Engineer: The target is YesS, an HTH-type transcriptional regulator from Microbacterium, possibly just one domain. Its sequence is: MENWATYANPARVFADLTIACLGAGEYRGSHEGFRGRQLRSHAAVVISEGSGWYSSPLTGDVRVESPALIWLFPGVAHGYGPHRTGWTEHWILFSGVATRALDELGAWRRAAPVAQLGRIPDSLPTTFERLRAALADGSSIGALRPSAESYAWIAELATMVMPDSAPDLIDAFMRGASRQVSMETRAHELGMSVAQLRTATVAATGLTPLQLLIEARLARAQSLLVETDLEVSVIAQQVGFDDPSYFSRQFTQRLGSPPSQFRREQRRMPTPTDGHE

The starting 65-residue minibinder is: MDLDKLTLKELADLEVKSYKKAEKGEKSEPSYQDIIDHLFSKKDKDSIILAYHFDFMPGTSILLR

Folding the sequences together gives this model.
């Protein structure tokens, strides 16, 4: 396998209506890795060989053993890298309005962005061969293939790692974070008392249910601040805060800067083309 | 420094240099983030593609160096 990376600037219509593929690549080797990095886009990173590490404020340090999948989210700080023996990674960068639907449908778990694959997907070599060829095409209609290939790849990965067995309590709790309902209601929907929910969340994360709720909402807000031009007050409401002033204080306390300043510092977000070559 | 007068190669070399300073805790002007933001602002295909590269792989002038 040759190491390669190809990036694209697809027409805005893909980001506005579906998935925009912003790039893809494959890398075999070792490097120092990244810590505290933030992206303007989503990423899906498959590790097919070797081992390494992943880190974020929510997860702490996590060992990554192939075959594995790492999801990356816009605006959310993270790091990862191979151990000294190296690894093989296959990645796509993507954005678009469909990522909100994928997030809501449970395509990935923000609390557990590293997932173990039971095997390397049989489609991996052909998917990345097709992505490489499609991204090199450069025609205006040609951006359709990277969009479709990326969406199919995301769907395949999501179906491989989503458990059909027992629901993950923490993931189920965080998935409901944007709803403005009582903690009693949340606990009962999960089949437990508030006291049982508190015990379980503290045991699993070291955080109380309220602390975990705030963390989930702020992580979502970081992504919306990076990916959209929505007003800060609209973002606050969408992620589940009914008081924008409280949202701003929590965001500032957690992230070190107010939401509007965070957005300005992340102004490196991609500018979609409007069909202009 | 007037970033508008630099070529894409010069911007890429400057980004790598600025990123290496940031890794050591040193400040630079422009910062590597400033250079990435400038590349996004140019709106031409090659500048945007380079901006995406540095956003994902900061401090790497190309994947092969």
């Amino acid at each position: 396998m040759e190491n390669w990376a190809t990036y694209a600037n697809p027409a805005r219509v893909f980001a506005d209506l579906t998935i925009a593929c912003l790039g893809a690549g494959e890398y075999r080797g070792s490097h120092e890795g990244f810590r505290g990095r933030q992206l303007r886009s989503h990423a899906a990173v498959v590790i097919s060989e070797g081992s390494g590490w992943y880190s974020s404020p929510l997860t702490g340090d996590v060992r990554v053993e192939s075959p594995a999948l790492i999801w990356l989210f816009p605006g959310v700080a993270h790091g990862y890298g191979p151990h000294r023996t190296g690894w093989t990674e296959h990645w796509i960068l993507f954005s678009g309005v469909a990522t909100r639907a994928l997030d809501e449908l449970g395509a990935w778990r923000r609390a557990a962005p590293v997932a173990q694959l039971g095997r390397i997907p049989d489609s991996l070599p052909t998917t990345f061969e097709r992505l490489r060829a499609a991204l090199a095409d450069g025609s205006s209609i040609g951006a359709l293939r990277p969009s479709a290939e990326s969406y199919a790849w995301i769907a395949e990965l999501a179906t491989m790692v989503m458990p059909d067995s027992a629901p993950d309590l923490i993931d189920a709790f965080m998935r409901g974070a944007s709803r403005q309902v009582s903690m009693e209601t949340r606990a009962h929907e999960l089949g437990m008392s508030v006291a049982q929910l508190r015990t379980a969340t503290v045991a699993a994360t070291g955080l109380t249910p309220l602390q975990l709720l705030i963390e989930a909402r702020l992580a979502r807000a970081q992504s919306l601040l990076v990916e959209t031009d929505l007003e800060v007050s609209v973002i606050a409401q969408q992620v589940g805060f009914d008081d924008p002033s409280y949202f701003s204080r929590q965001f500032t306390q957690r992230l070190g800067s107010p939401p509007s300043q965070f957005r300005r510092e992340q102004r490196r977000m991609p500018t979609p083309t409007d069909g202009h070559e | 420094m007037d970033l508008d007068k630099l070529t894409l190669k010069e911007l890429a070399d400057l980004e790598v240099k600025s990123y290496k300073k940031a890794e050591k805790g040193e400040k630079s002007e422009p910062s590597y983030q400033d250079i990435i933001d400038h590349l996004f602002s140019k709106k031409d295909k090659d500048s945007i593609i380079l901006a995406y590269h540095f956003d994902f792989m900061p401090g790497t002038s190309i994947l092969l160096r």

Where does it sit?

Analyst: On strands and loops around target Y7, L39, R40 and W91, and beside R268 near the target's C-terminus. Binder helix 3 supplies most contacts, supported by helix 2. Every structure and binding outcome here is predicted rather than measured.

Engineer: Does Q33D/I49L/F56V improve the fit to the target?

Analyst: No, predicted binding worsens. Originally, binder Q33 touches target R268, I49 meets target Y7 and A8, and F56 nestles among target R37, L39, W91 and L93. Valine may underfill that site, but this candidate cannot be placed reliably.

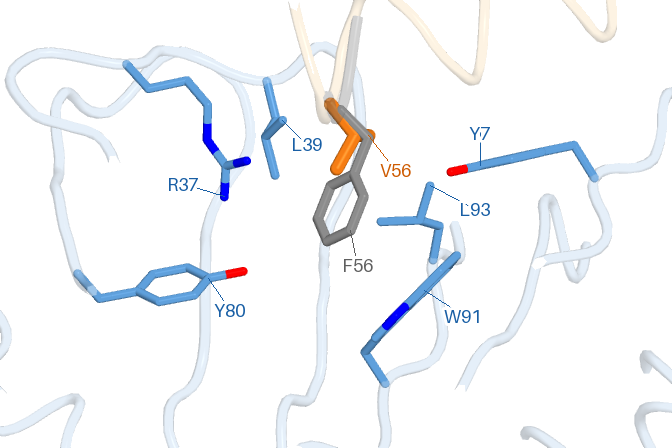
F56V is overlaid on the earlier pose, with the old side chain gray, the new one orange, and target residues including L39, W91 and L93 blue. Throughout, dashed lines are the polar contacts of just the one model drawn; the text follows the consensus of the predictions, so the two can differ.

Engineer: If the starting design acquires I36P/D37G/Y52F, which way does binding move?

Analyst: Downward, the prediction says, with no trustworthy pose. Glycine removes binder D37's salt bridge to target R40, and beside proline it could disrupt helix 2. Binder Y52, which lies against target Y7, A8, N9 and L22, also loses its hydroxyl.

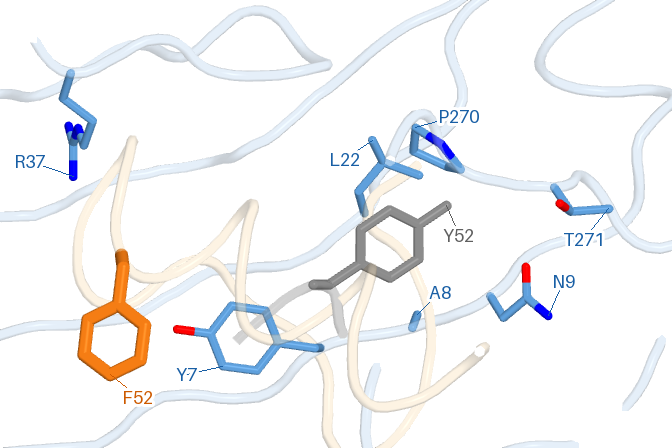
Y52F is overlaid on the earlier pose near target Y7, A8, N9 and L22.

Engineer: Is Q33M/I36F/F56I a gain or a loss?

Analyst: A predicted loss. Binder positions 33 and 36, near target R268, get bulky nonpolar groups, while 56 gives up its ring. Hydrophobicity alone may not suffice beside target W91, but the new placement is uncertain.

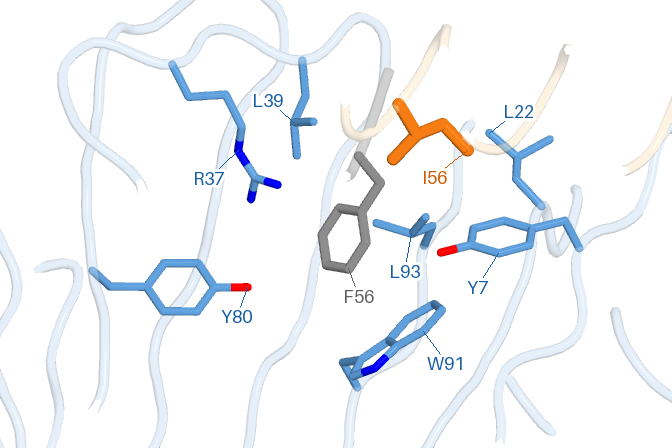
F56I appears with target R37, L39, W91 and L93.

Engineer: If Y52R/D55E is the only difference, does binding stay the same?

Analyst: No, predicted binding rises greatly, and this becomes the working design. In helix 3, R52 keeps tyrosine's packing against target Y7 and L22 and adds hydrogen bonds to target N9 and the A8 backbone. Binder E55 keeps the hydrogen bond to target R40's backbone, exchanging aspartate's salt bridge for packing against L39 and R40. Longer, flexible side chains may combine packing and polar bonding better, though neither mutation is isolated. Binder M57 loses contact with target F34.

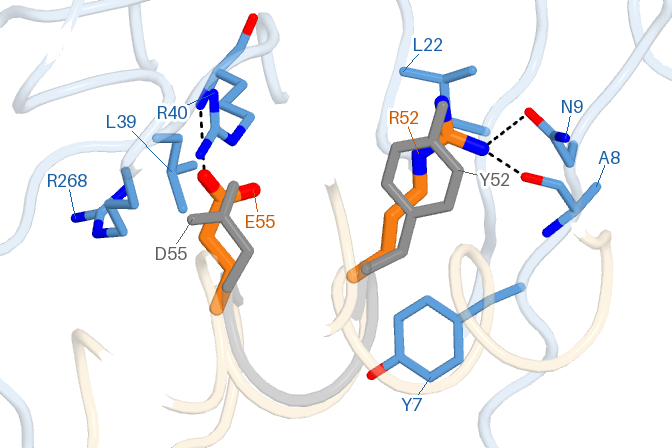
Y52R/D55E appears with target Y7, A8, N9, L22, L39 and R40.

Engineer: How does R52N/M57I/R65L affect the bound state?

Analyst: It is strongly destabilised in the model. Binder N52 only grazes target Y7 and A8, probably too short to replace arginine's packing and hydrogen bonds. The binder's new loop residues, I57 and L65, scarcely reach the target.

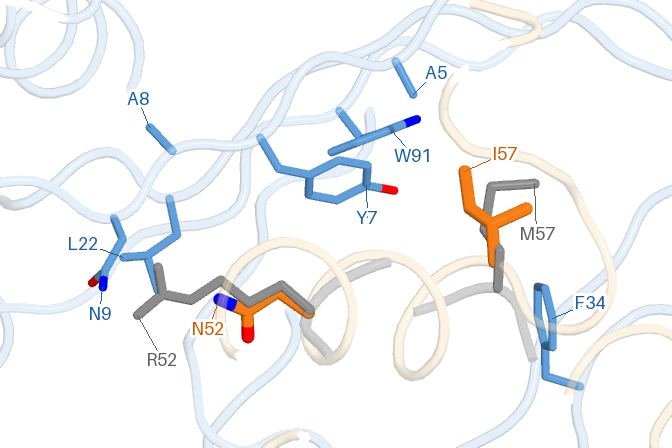
R52N/M57I is shown near target Y7, A8, L22 and W91.

Engineer: In what direction, if any, does D37N/I49N/F56H move binding?

Analyst: Sharply downward, as computed. Binder position 37 loses its charge and its salt bridges to target R40 and R268. Binder N49 swaps nonpolar packing for hydrogen bonds to the target backbone at A5 and Y7. The pose shifts, taking binder H56 away from target W91 toward Y7, A8 and L22. The new hydrogen bonds apparently cannot repay these losses.

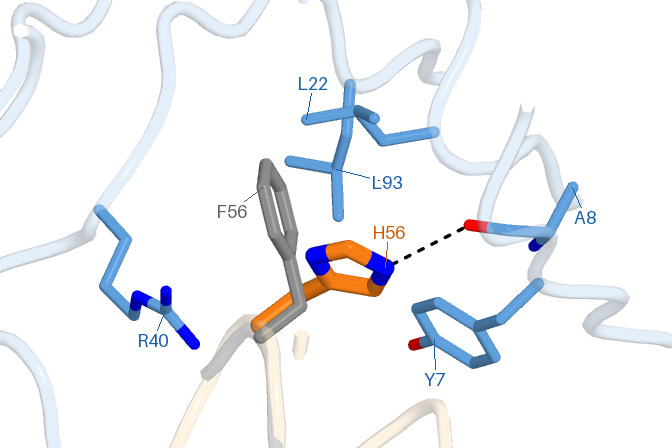
F56H is shown near target Y7, A8 and L22, with the old binder overlaid on the new pose.

Engineer: Does Q33S/E55W/R65F make the interface more complementary?

Analyst: No, predicted binding is far weaker, and no dependable pose emerges. Binder positions 33 and 65 have little contact to lose, so I suspect the bulky tryptophan replacing E55 against target L39 and R40.

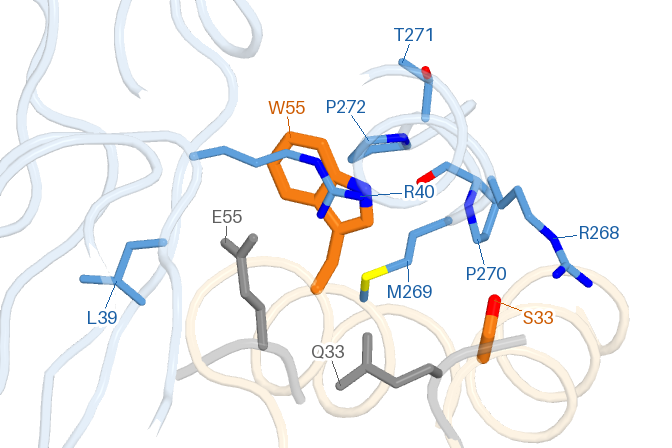
E55W/Q33S appears with target L39, R40 and R268.

Engineer: Suppose the working design acquires E55Y/M57F/L63W. Where does binding go?

Analyst: Steeply down, by prediction. Again an aromatic replaces the binder's acid beside target R40, plausibly a poor match. However, two binder loop residues also become aromatic, and the new contacts are too uncertain to assign blame.

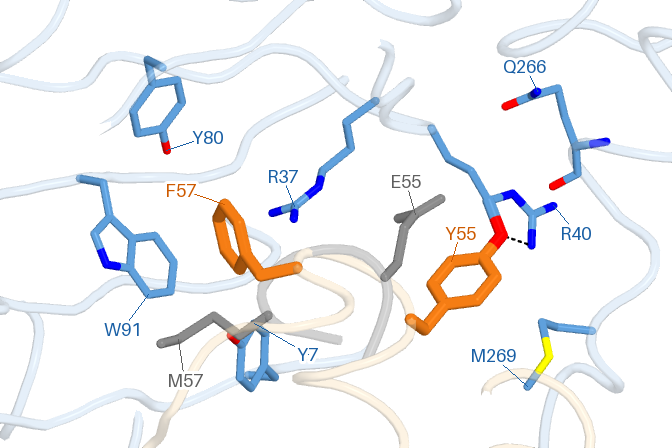
E55Y/M57F appears with target Y7, R37, R40 and W91.

Engineer: Would you call K27R/I36S/I49M a gain or a loss?

Analyst: A loss, in the model. Binder M49 still meets target Y7 and A8, and positions 27 and 36 stay off the interface. But the binder shifts, losing D37's salt bridge to target R40 and R52's contact with target L22. That may outweigh binder F40's added contact with target M269.

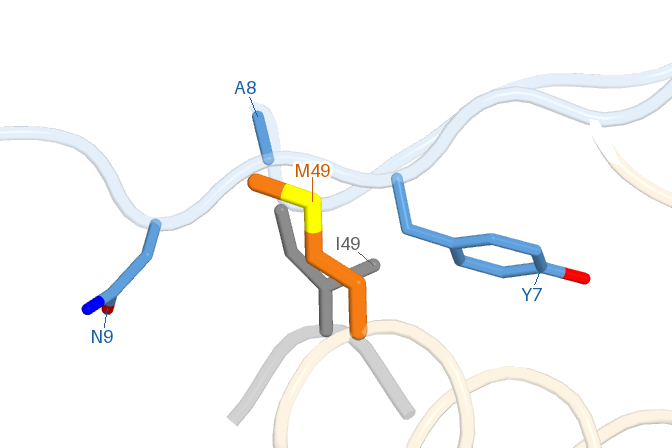
I49M is shown beside target Y7, A8 and N9.

Engineer: With only K27R/I49V/L63R changed, does binding remain the same?

Analyst: Yes, predicted binding is about level, and the working design stays. At binder position 49, valine, branched like isoleucine, preserves packing against target Y7 and A8. Neither arginine makes lasting contact.

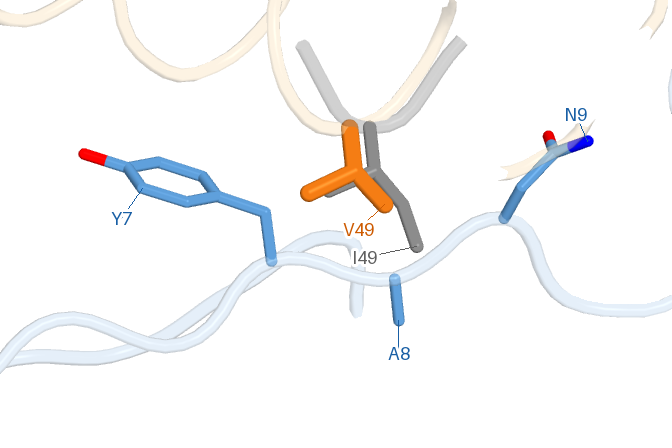
I49V is shown beside target Y7, A8 and N9.

Engineer: What does F56P/L63K/R65M do to the bound state?

Analyst: It is expected to be greatly destabilised, with no reliable placement. Proline removes the binder's ring beside target W91, may distort helix 3, and could upset the backbone hydrogen bond to target R37. The other two positions have no stable contacts to lose.

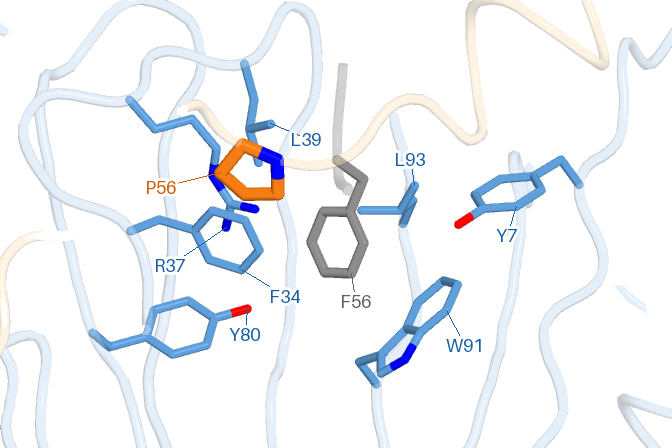
F56P is overlaid on the earlier pose near target R37, L39, W91 and L93.

Engineer: Which way, if any, does Q33V/R52V/F56Y move binding?

Analyst: Downward, as predicted by the model. In a shifted pose, binder Y56 retains phenylalanine's contacts and adds a hydrogen bond to target Y80, while V33 stays peripheral. Binder V52 keeps only target Y7, losing L22 and the hydrogen bonds, which seems the likelier cost.

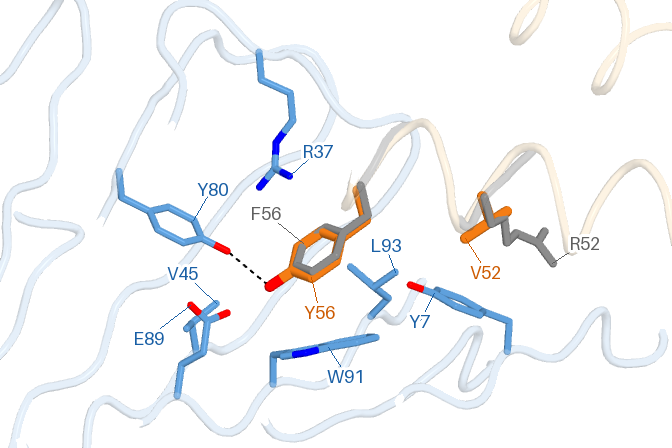
F56Y/R52V appears with target Y7, R37, Y80 and W91.

Engineer: Does K43G/K45H/H53K improve the fit?

Analyst: Yes, predicted binding improves, and all three mutations carry forward. Binder K53 rests against target Y7 without histidine's hydrogen bond, H45 brushes target N9, and G43 makes no lasting contact. The binder resettles, adding contacts from I49 to target N9 and from F56 to target Y7. That packing may explain the gain, but no single mutation can be credited.

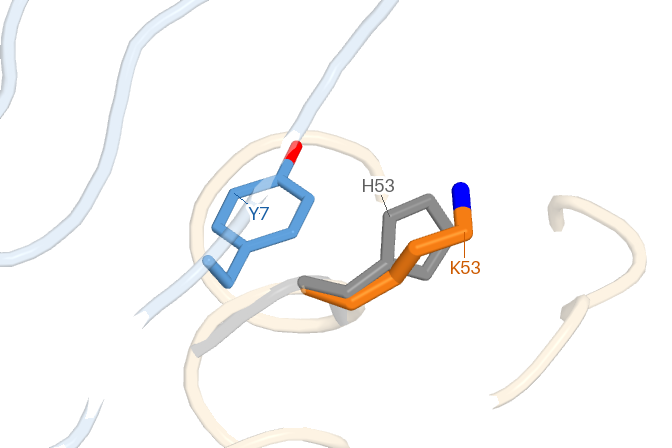
H53K is shown beside target Y7.

Engineer: If this working design acquires I48Q/E55D, where does binding head?

Analyst: Far downward, in the prediction. Binder Q48 still touches target N9, but the shorter D55 keeps only the hydrogen bond to target R40's backbone. Glutamate in the working design also packs against target L39 and R40 and now forms a salt bridge with R40. Reach probably matters, although added polarity at 48 may contribute.

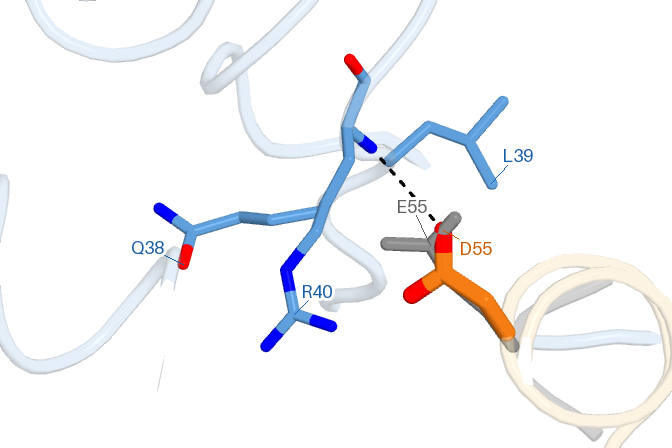
E55D appears with target Q38, L39 and R40.

Engineer: Is R52F/F56H a gain or a loss, in your view?

Analyst: A computed loss. Binder F52 retains target L22 but loses Y7 and the A8 backbone bond. Binder H56 hydrogen-bonds to target Y7 but stops packing against R37 and L39. Those losses seem to dominate, even with a new hydrogen bond from binder H45 to target N9.

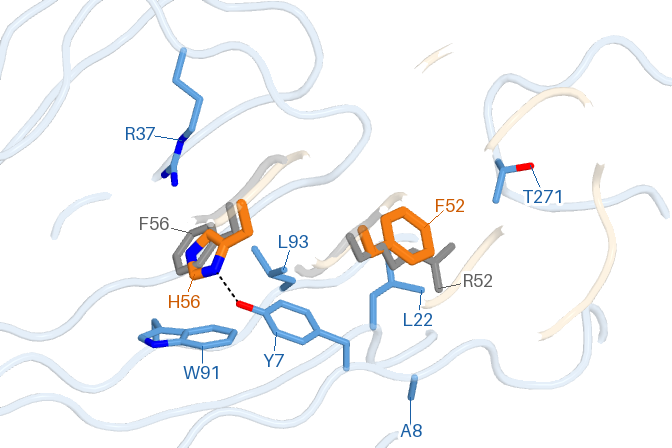
F56H/R52F appears with target Y7, A8, L22 and W91.

Engineer: If F54L/M57E/I62Y is the only change, does binding hold level?

Analyst: No, predicted binding increases, and these mutations are kept. In the binder loop after helix 3, E57 hydrogen-bonds to target Y7, which methionine only skims. That is a plausible cause, though L54 and Y62, both without stable target contacts, could act indirectly.

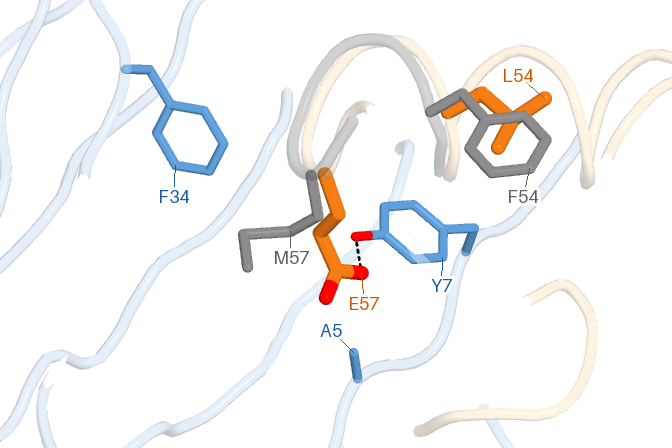
M57E/F54L appears with target A5, Y7 and F34.

Engineer: Which design comes out best overall?

Analyst: That candidate, predicted to bind far better than the start, with a confidently modelled interface. It carries K43G/K45H/Y52R/H53K/F54L/D55E/M57E/I62Y: MDLDKLTLKELADLEVKSYKKAEKGEKSEPSYQDIIDHLFSKGDHDSIILARKLEFEPGTSYLLR

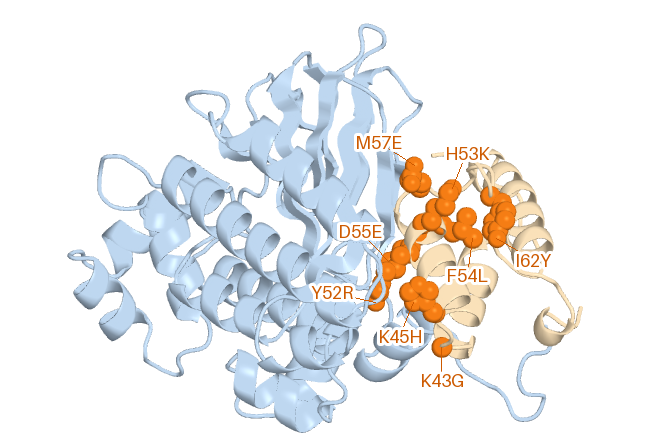
The final complex shows the target in pale blue, the binder in pale orange, and side chains changed from the start as orange spheres.

Engineer: What does this target want from a binder?

Analyst: The predictions favor an interface centred on helix 3: phenylalanine at 56 against target L39, W91 and L93, arginine at 52 reaching across target Y7 and L22 to the A8 backbone, and glutamate at 55 reaching target L39 and R40. Branched nonpolar residues at binder 48 and 49 cover the target's Y7 to N9 stretch, with valine apparently tolerated at 49. Binder K53 and E57 engage target Y7, and R65 rests on target Y27. From helix 2, acidic D37 and aromatic F40 meet target R40.

The predictions disfavor candidates that replace the binder's R52, shorten E55 or make it aromatic, neutralise D37, or put aliphatic residues, histidine or proline at 56. Because the mutations come in groups, each single-position preference remains an inference.